# Mutating an antibody Fv against a HicA family toxin

The target was a type II toxin-antitoxin system HicA family toxin from a Bacillota bacterium.

Target sequence: MGEANRRDVESALHKKGFRRSNGSHRKFVFYTRGGKKTSVWTEISHGSSHRDLSEFILHKMADQCRLSYAQFRRLIECPMSREEYEGLLVQNGDVRE

Starting Fv (heavy-chain residues prefixed H:, light-chain residues L:, each numbered sequentially; target residues unprefixed): VH: DVQLQESGPGLVKPSQSLSLTCSVTGYSITSNDYWNWIRQFPGNKLEWMGYIRRHGNTFYNPSLKNRVSITRDTSKNQFFLKLNSVTAEDTARYYCTRENEVEAYWGQGTLVTVSA VL: DIVMTQSQKFMSTSVGDRVSITCKASQNINSYLAWYQQKPGQSPKLLIYSASNRFTGVPDRFTGSGSGTDFTLTINNMKSEDLADYFCQQRNLFPLTFGAGTKLELK

Co-folded model of the target and the binder:
């Protein structure tokens, strides 16, 4: 574990069903496989200019994604698939469908 | 502004549990912040003990694992520290804090002495 | 754990001086570093976050600099109210860790 590369995190989020929001911040909103926008989102603040994201930022992002930190690392680094992630959100009541 | 206030017994016997309350006013503990416990030993050394997050997720300093738990009561806007099996080495001033990337607010701290 | 070293435990200074307090990390922490001020009988108060950004209400005589492993807190035009302990804190990896502090003293 440790820091994570910013671009890798952003790319992983996109591959796992997150889409960038129209805003001044780097906000990513989760969409279900059926295309439904959810209330689950995460962001990387603009003030974080470094190539590597700290664990302080990553733990915050994990919480925003409704995951434990360990689950979040599995999401961004694989092996957690988009299907598995959506399943966890549904099981936890964060998302329907 | 945000105010944090620690409370609890100031004297705890060895092998018992230390239990503290952080009462927060002016801000909700369900915010997207780190809600920490941090202690300061005699000689001024600071040690981060762990956090609780808005969804109840916790993370603890590995040096304290198996002894520390942090819980909350959102209806009272309070979060709690429990430290088990204390020894004299746990004598310290205990602070609760609110932190994020650009802010940090600390309570006044409460002294806990572990003595027979 | 990342060890934060403040090599000077005490520093003697005078009102009006420029004072520099150093902090060294045992590994790269980029700019994920905070500085705190603690006066006798008080809790620590945030001065600087992200190595160089002043927290709200902090006078501009306090400046932070550095990145990677070497960091400096500079107080320009030292005032008597600035006599305190100063701690650095890294915010790169958990557990969060602090330097042992530097106490500023007159003369």
């Amino acid at each position: 574990m440790g820091e994570a590369n910013r671009r890798d995190v952003e790319s992983a989020l996109h591959k796992k069903g997150f889409r960038r929001s129209n805003g001044s911040h780097r906000k990513f909103v989760f969409y279900t496989r059926g295309g439904k926008k959810t209330s689950v989102w995460t962001e990387i603040s603009h003030g974080s200019s470094h190539r590597d994201l700290s664990e302080f930022i990553l733990h915050k992002m994990a919480d925003q994604c409704r995951l434990s930190y360990a689950q979040f690392r599995r999401l961004i680094e694989c092996p957690m698939s988009r299907e598995e992630y959506e399943g966890l959100l549904v099981q936890n009541g964060d998302v329907r469908e | 502004d945000v105010q944090l206030q620690e409370s609890g017994p100031g004297l705890v016997k060895p092998s018992q549990s230390l239990s503290l309350t952080c009462s927060v006013t002016g801000y909700s503990i369900t915010s997207n912040d780190y809600w920490n416990w941090i202690r300061q030993f005699p000689g001024n050394k600071l040690e981060w003990m762990g956090y609780i997050r808005r969804h109840g997720n916790t993370f603890y300093n590995p040096s304290l694992k198996n002894r520390v738990s942090i819980t909350r009561d959102t209806s009272k806007n309070q979060f709690f520290l429990k430290l088990n099996s204390v020894t004299a080495e746990d004598t310290a001033r205990y602070y609760c804090t609110r932190e994020n990337e650009v802010e940090a607010y600390w309570g006044q701290g409460t002294l806990v002495t572990v003595s027979a | 754990d990342i060890v934060m070293t403040q090599s000077q435990k005490f520093m003697s200074t005078s009102v009006g001086d420029r004072v520099s307090i150093t902090c060294k990390a045992s590994q790269n922490i980029n700019s994920y570093l905070a500085w705190y001020q603690q006066k006798p009988g008080q809790s620590p108060k945030l001065l600087i976050y992200s190595a160089s950004n002043r927290f709200t209400g902090v006078p501009d005589r306090f400046t932070g600099s550095g990145s990677g492993t070497d960091f400096t807190l500079t107080i320009n035009n030292m005032k008597s109210e600035d006599l305190a302990d100063y701690f650095c804190q890294q915010r790169n990896l958990f557990p969060l860790t602090f330097g042992a502090g530097t106490k500023l003293e007159l003369k």

All structures here were modeled, so every effect on binding is a prediction rather than a measurement.

## L:L93A

L:L93A, in CDR-L3, was predicted to impair binding. The leucine had rested against target G2 and E55, whereas alanine reached only E55, and neighboring L:N92 stopped packing against E3. The longer side chain probably helped hold the target's N-terminus. The parent sequence was kept.

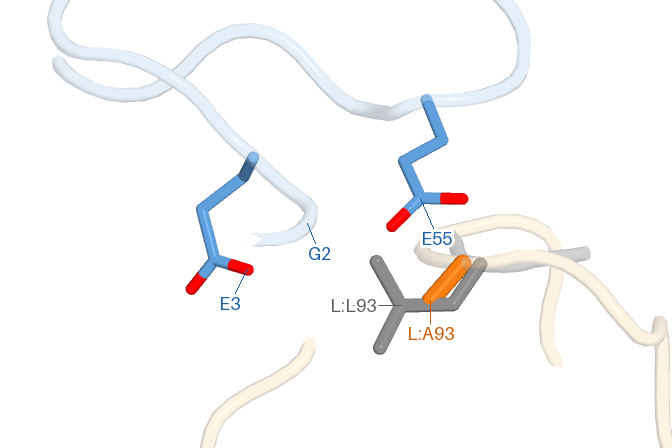
L:L93A near G2, E3 and E55, with the old side chain gray, the new one orange and target residues blue. In every panel, a dashed line is a polar contact in that particular model; the discussion ignores those that don't recur across predictions.

## H:R54Y + L:F94Y

H:R54Y + L:F94Y was computed to be favorable and became the parent sequence. In CDR-L3, L:Y94 preserved the phenylalanine's backbone hydrogen bond to E55 and its packing on helical E55, F56 and H59. In CDR-H2, H:Y54 only grazed D63, giving up a salt bridge. H:H55 now bonded to D63 through its backbone and also to R66, while H:N57 lost its D63 bond and H:N32 left K60. Neither mutation could be credited alone.

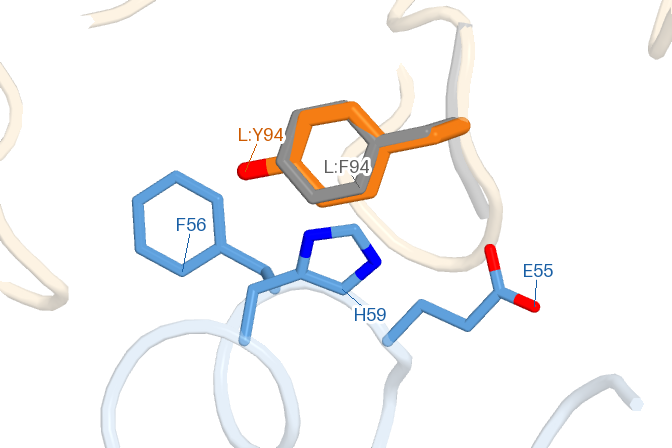
L:F94Y beside E55, F56 and H59.

## H:H55F

H:H55F was predicted to be neutral, so the parent sequence stood. This CDR-H2 phenylalanine kept the backbone bond to D63 and the packing on D63 and R66, but could not hydrogen-bond to R66. New packing on Q64 and a backbone bond from H:N57 to D63 may have compensated.

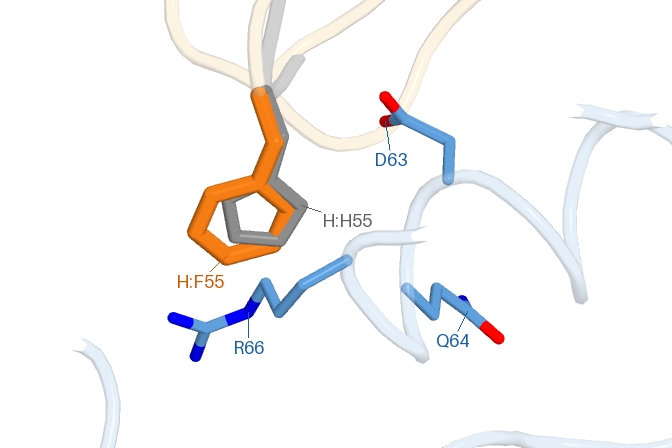
H:H55F among D63, Q64 and R66.

## H:R53I + H:N100Y

With H:R53I + H:N100Y, predicted binding was much weaker, and the pair was dropped. H:R53 had packed on K60 and formed a salt bridge with D63, while H:N100 in CDR-H3 had just brushed F56. The variant could not be placed reliably, leaving it unclear whether the branched isoleucine or the bulky tyrosine was responsible.

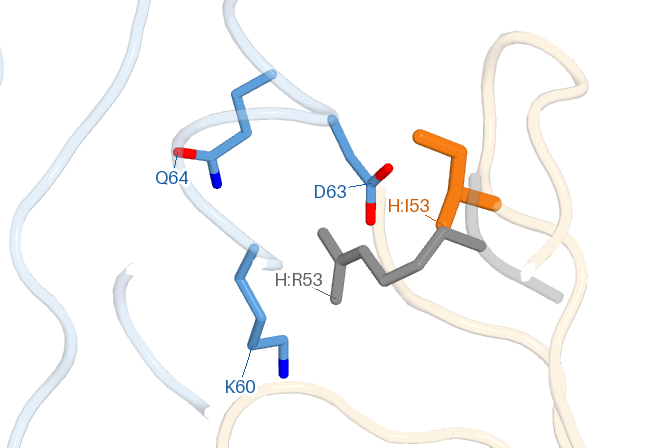
H:R53I with K60, D63 and Q64.

## L:N28F

L:N28F was computed to be unfavorable and was not kept. The CDR-L1 asparagine had made only glancing contact with E3, and phenylalanine found no lasting partner. So small a change in contacts did not explain the result.

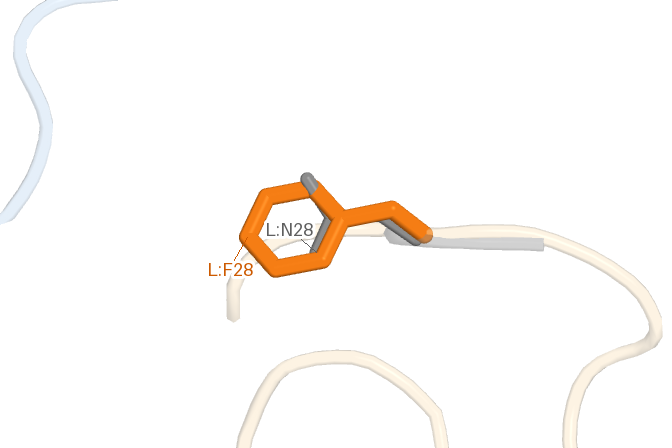
L:N28F, with no target residue near enough to draw.

## H:Y51L + H:E99I

H:Y51L + H:E99I was predicted to destabilize the complex severely and was discarded. H:Y51 in CDR-H2 had both packed on and hydrogen-bonded to H59, and H:E99 in CDR-H3 had lain against F56. No trustworthy pose emerged. Both replacements removed polar groups beside the target helix, and either could have mattered.

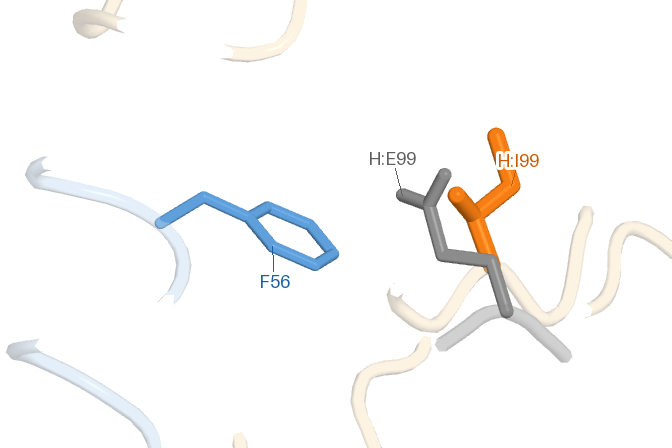
H:E99I next to F56.

## L:R91Q

L:R91Q was predicted to be strongly deleterious, so arginine stayed. Glutamine still packed on F56, but this CDR-L3 position lost its backbone bond to S54, and H:H55 lost its bond to R66. Since a side-chain change disturbed backbone and distant contacts, arginine may have helped set how the whole Fv sat.

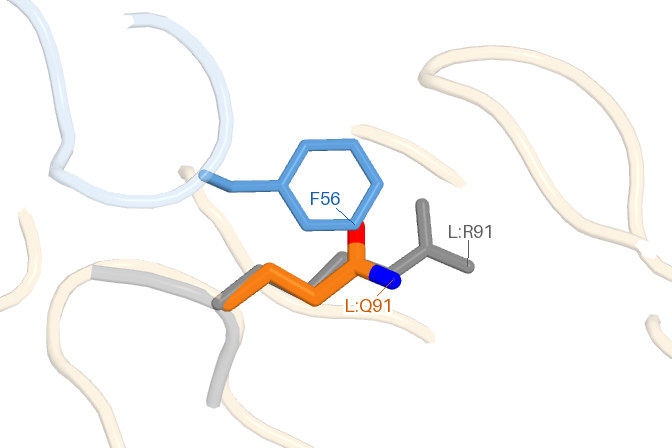
L:R91Q against F56.

## L:R91S + L:Y94I

For L:R91S + L:Y94I, predicted binding fell sharply, and the parent sequence was retained. No dependable pose was found. Both original residues had packed on F56, with L:Y94 also covering E55 and H59, so the smaller replacements plausibly left this part of the helix poorly supported.

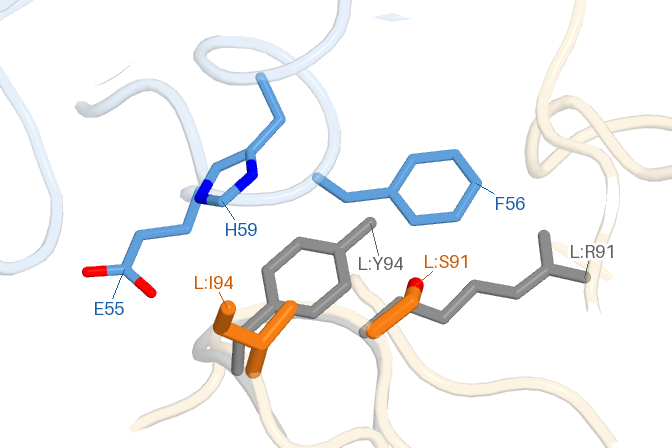
L:R91S + L:Y94I overlaid on the parent sequence's pose, with E55, F56 and H59.

## H:Y51G + L:Y94F

H:Y51G + L:Y94F was computed to be highly unfavorable and was set aside. L:F94, the starting residue, reproduced the tyrosine's contacts, but glycine abandoned H59. Hydrogen bonds from H:Y34 to the K60 backbone and from H:H55 to D63 and R66 also disappeared, although H:N32 regained K60. Removing H:Y51 was the likelier cause.

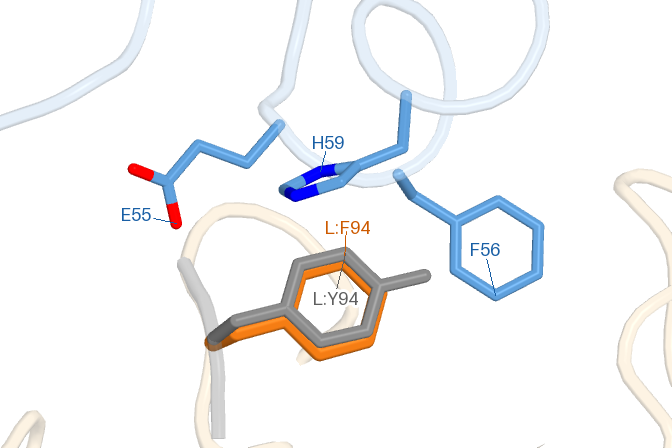
L:Y94F alongside E55, F56 and H59.

## H:N32D

H:N32D, in CDR-H1, was predicted to improve binding and became the parent sequence. Aspartate kept the asparagine's hydrogen bond to Q64 while bringing a negative charge close to D63, which would ordinarily be repulsive. Attraction to nearby K60 might have outweighed that, though the contacts alone did not account for the gain.

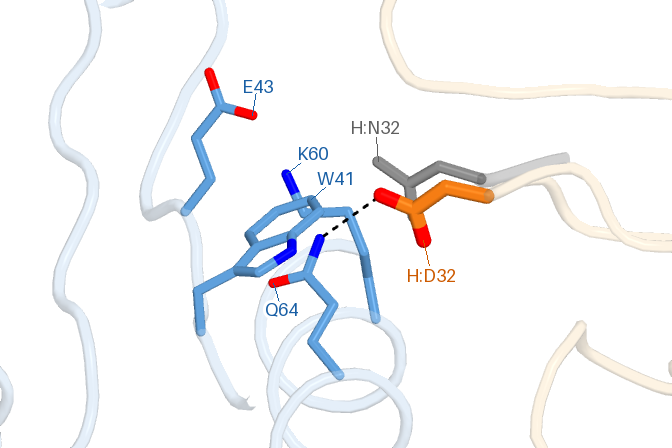
H:N32D with W41, E43, K60 and Q64.

## H:Y54R + L:Y94N

H:Y54R + L:Y94N was predicted to impair binding greatly and was not carried forward. The variant had no credible pose. H:Y54 had scarcely reached D63, and arginine had been accommodated there at the start. Suspicion therefore fell on L:Y94N, which replaced the ring lying across E55, F56 and H59 with a small amide.

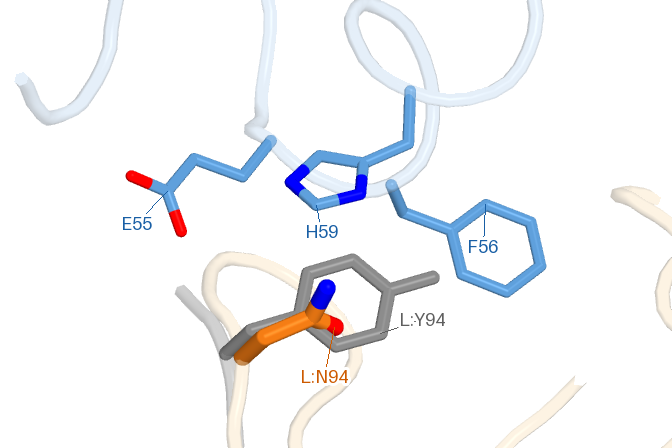
L:Y94N superposed on the parent sequence's pose, near E55, F56 and H59.

## L:R91L + L:L93V

Combining L:R91L + L:L93V gave far weaker predicted binding, leaving the parent sequence unchanged. Arginine had packed on F56, and leucine on G2 and E55, but the variant's placement was too uncertain to compare contacts. Shortening either residue alone had already been unfavorable, so both changes may have contributed.

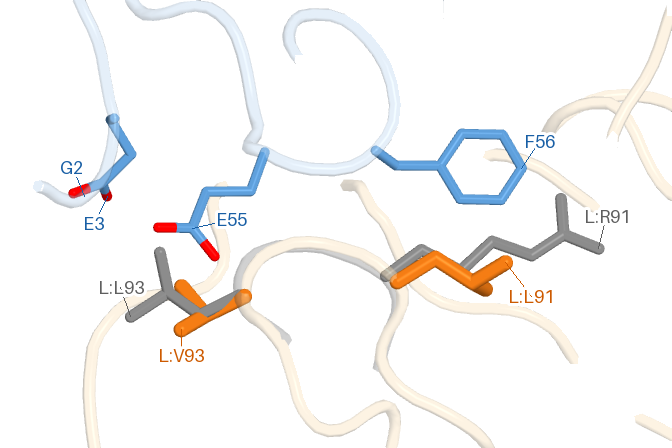
L:R91L + L:L93V laid onto the parent sequence's pose, with G2, E3, E55 and F56.

## H:R53L + H:Y54K

H:R53L + H:Y54K was predicted to stabilize the complex and became the parent sequence. Leucine preserved the packing on K60 and D63 without the salt bridge, and H:K54 bonded to D63 through its backbone. Further backbone bonds appeared from H:D32 to K60, H:N57 to D63 and L:R91 to S54. CDR-H2 may have settled more snugly against the helix, though the two mutations' contributions could not be separated. The salt bridge was evidently dispensable here, so its loss alone was an unlikely explanation for the H:R53I + H:N100Y result.

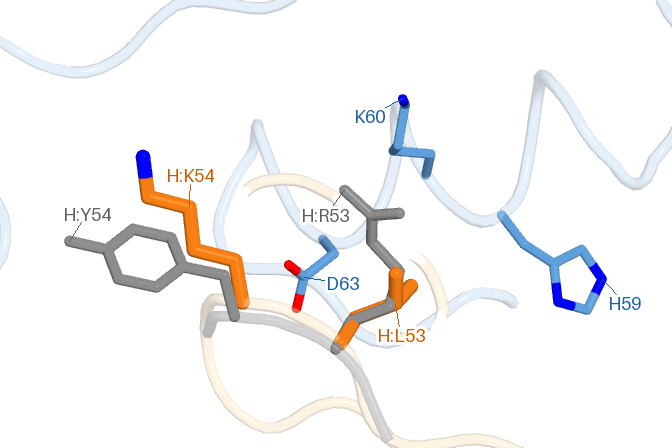
H:R53L + H:Y54K facing H59, K60 and D63.

## H:H55V + L:R91K

H:H55V + L:R91K was predicted to be deleterious and was not adopted. Valine held the D63 contacts and R66 packing but lost the R66 hydrogen bond. Lysine stayed on F56 without the backbone bond to S54. H:N57 gained a bond to D63, while H:Y34 lost its H59 packing and H:E101 its S45 bond. Because H:H55F had shed the R66 bond harmlessly, lysine was the stronger suspect, suggesting that positive charge alone could not replace L:R91.

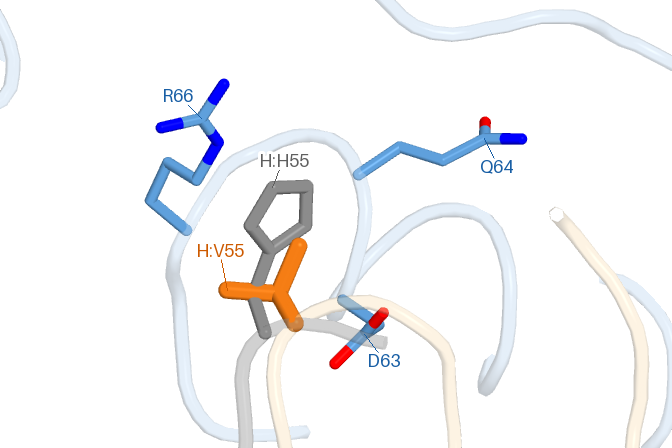
H:H55V beside D63, Q64 and R66.

## L:Y32S + L:R91W

Predicted binding with L:Y32S + L:R91W was weaker, and the pair was rejected. In CDR-L1, L:Y32 had bonded to the D52 backbone and packed on S54 and I57, whereas serine merely skimmed S54. Tryptophan covered F56 and I57 but lost the S54 backbone bond. H:Y34 also lost contacts with H59 and K60, and H:Y51 its H59 bond, hinting that the helix had shifted.

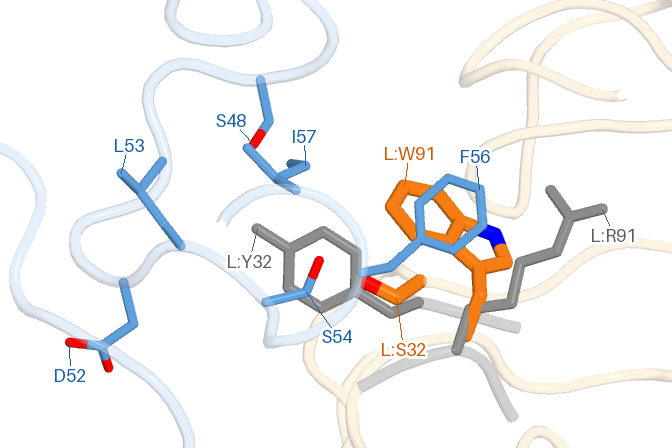
L:Y32S + L:R91W with S48, D52, L53, S54, F56 and I57.

## L:N92D + L:L96P

The CDR-L3 pair L:N92D + L:L96P was computed to be unfavorable and was not retained. Aspartate kept the backbone pairing with E55 but exchanged a hydrogen bond to E3 for a like-charge approach. Proline still touched F56. New contacts from H:Y51 to F56 and L:Y32 to the S54 backbone came as both H:Y34 and H:Y51 lost their H59 packing and H:Y34 its K60 bond. Repulsion or a proline-constrained loop could have been responsible.

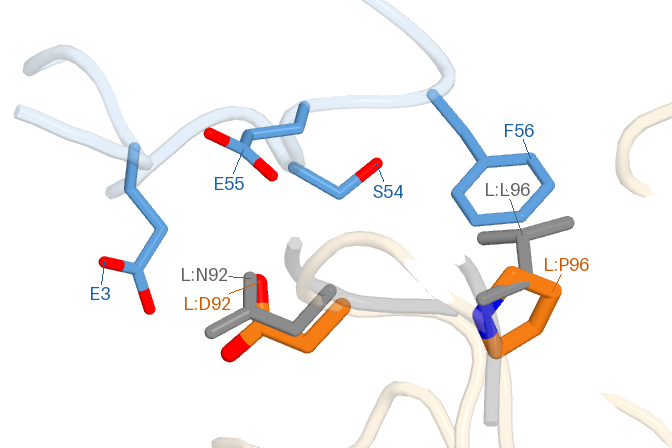
L:N92D + L:L96P near E3, S54, E55 and F56.

## What the predictions favor on this target

The best design carried H:N32D + H:R53L + H:R54K + L:F94Y. Its interface was modeled with confidence, and its predicted binding was much stronger than that of the starting Fv.

Final sequence: VH: DVQLQESGPGLVKPSQSLSLTCSVTGYSITSDDYWNWIRQFPGNKLEWMGYILKHGNTFYNPSLKNRVSITRDTSKNQFFLKLNSVTAEDTARYYCTRENEVEAYWGQGTLVTVSA VL: DIVMTQSQKFMSTSVGDRVSITCKASQNINSYLAWYQQKPGQSPKLLIYSASNRFTGVPDRFTGSGSGTDFTLTINNMKSEDLADYFCQQRNLYPLTFGAGTKLELK

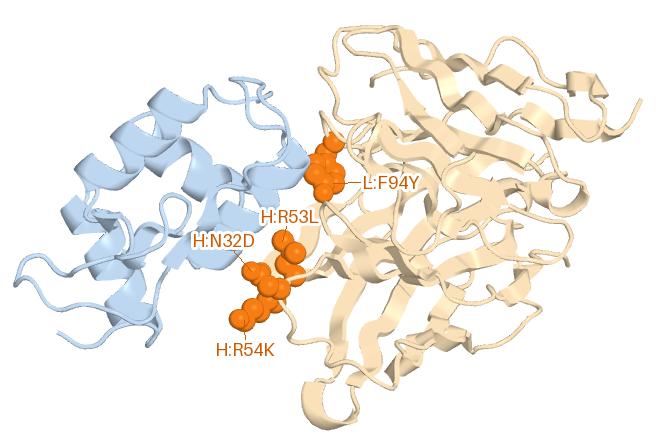
The final complex, with the target pale blue, the Fv pale orange and side chains that differ from the start as orange spheres.

The interface centered on the target helix from E55 to Q64. Around E55, F56 and H59, the predictions favored large side chains: arginine at L:91, an aromatic ring at L:94 and a hydrogen-bonding tyrosine at H:51, with H:Y34, H:E99 and L:L96 also packing on F56. Toward the N-terminus and the D52 loop, they favored keeping leucine at L:93, a neutral amide at L:92 and tyrosine at L:32, though the last two were changed only in pairs.

Around K60, D63 and Q64 there was more latitude. Aspartate at H:32 and leucine with lysine at H:53 and H:54 were favored, and H:55 accepted histidine or phenylalanine. Packing and backbone hydrogen bonds served at D63 without either original salt bridge. The changes to avoid, by these predictions, were replacing L:R91, stripping aromatic rings from the helix face, shortening L:L93 and putting phenylalanine at L:28.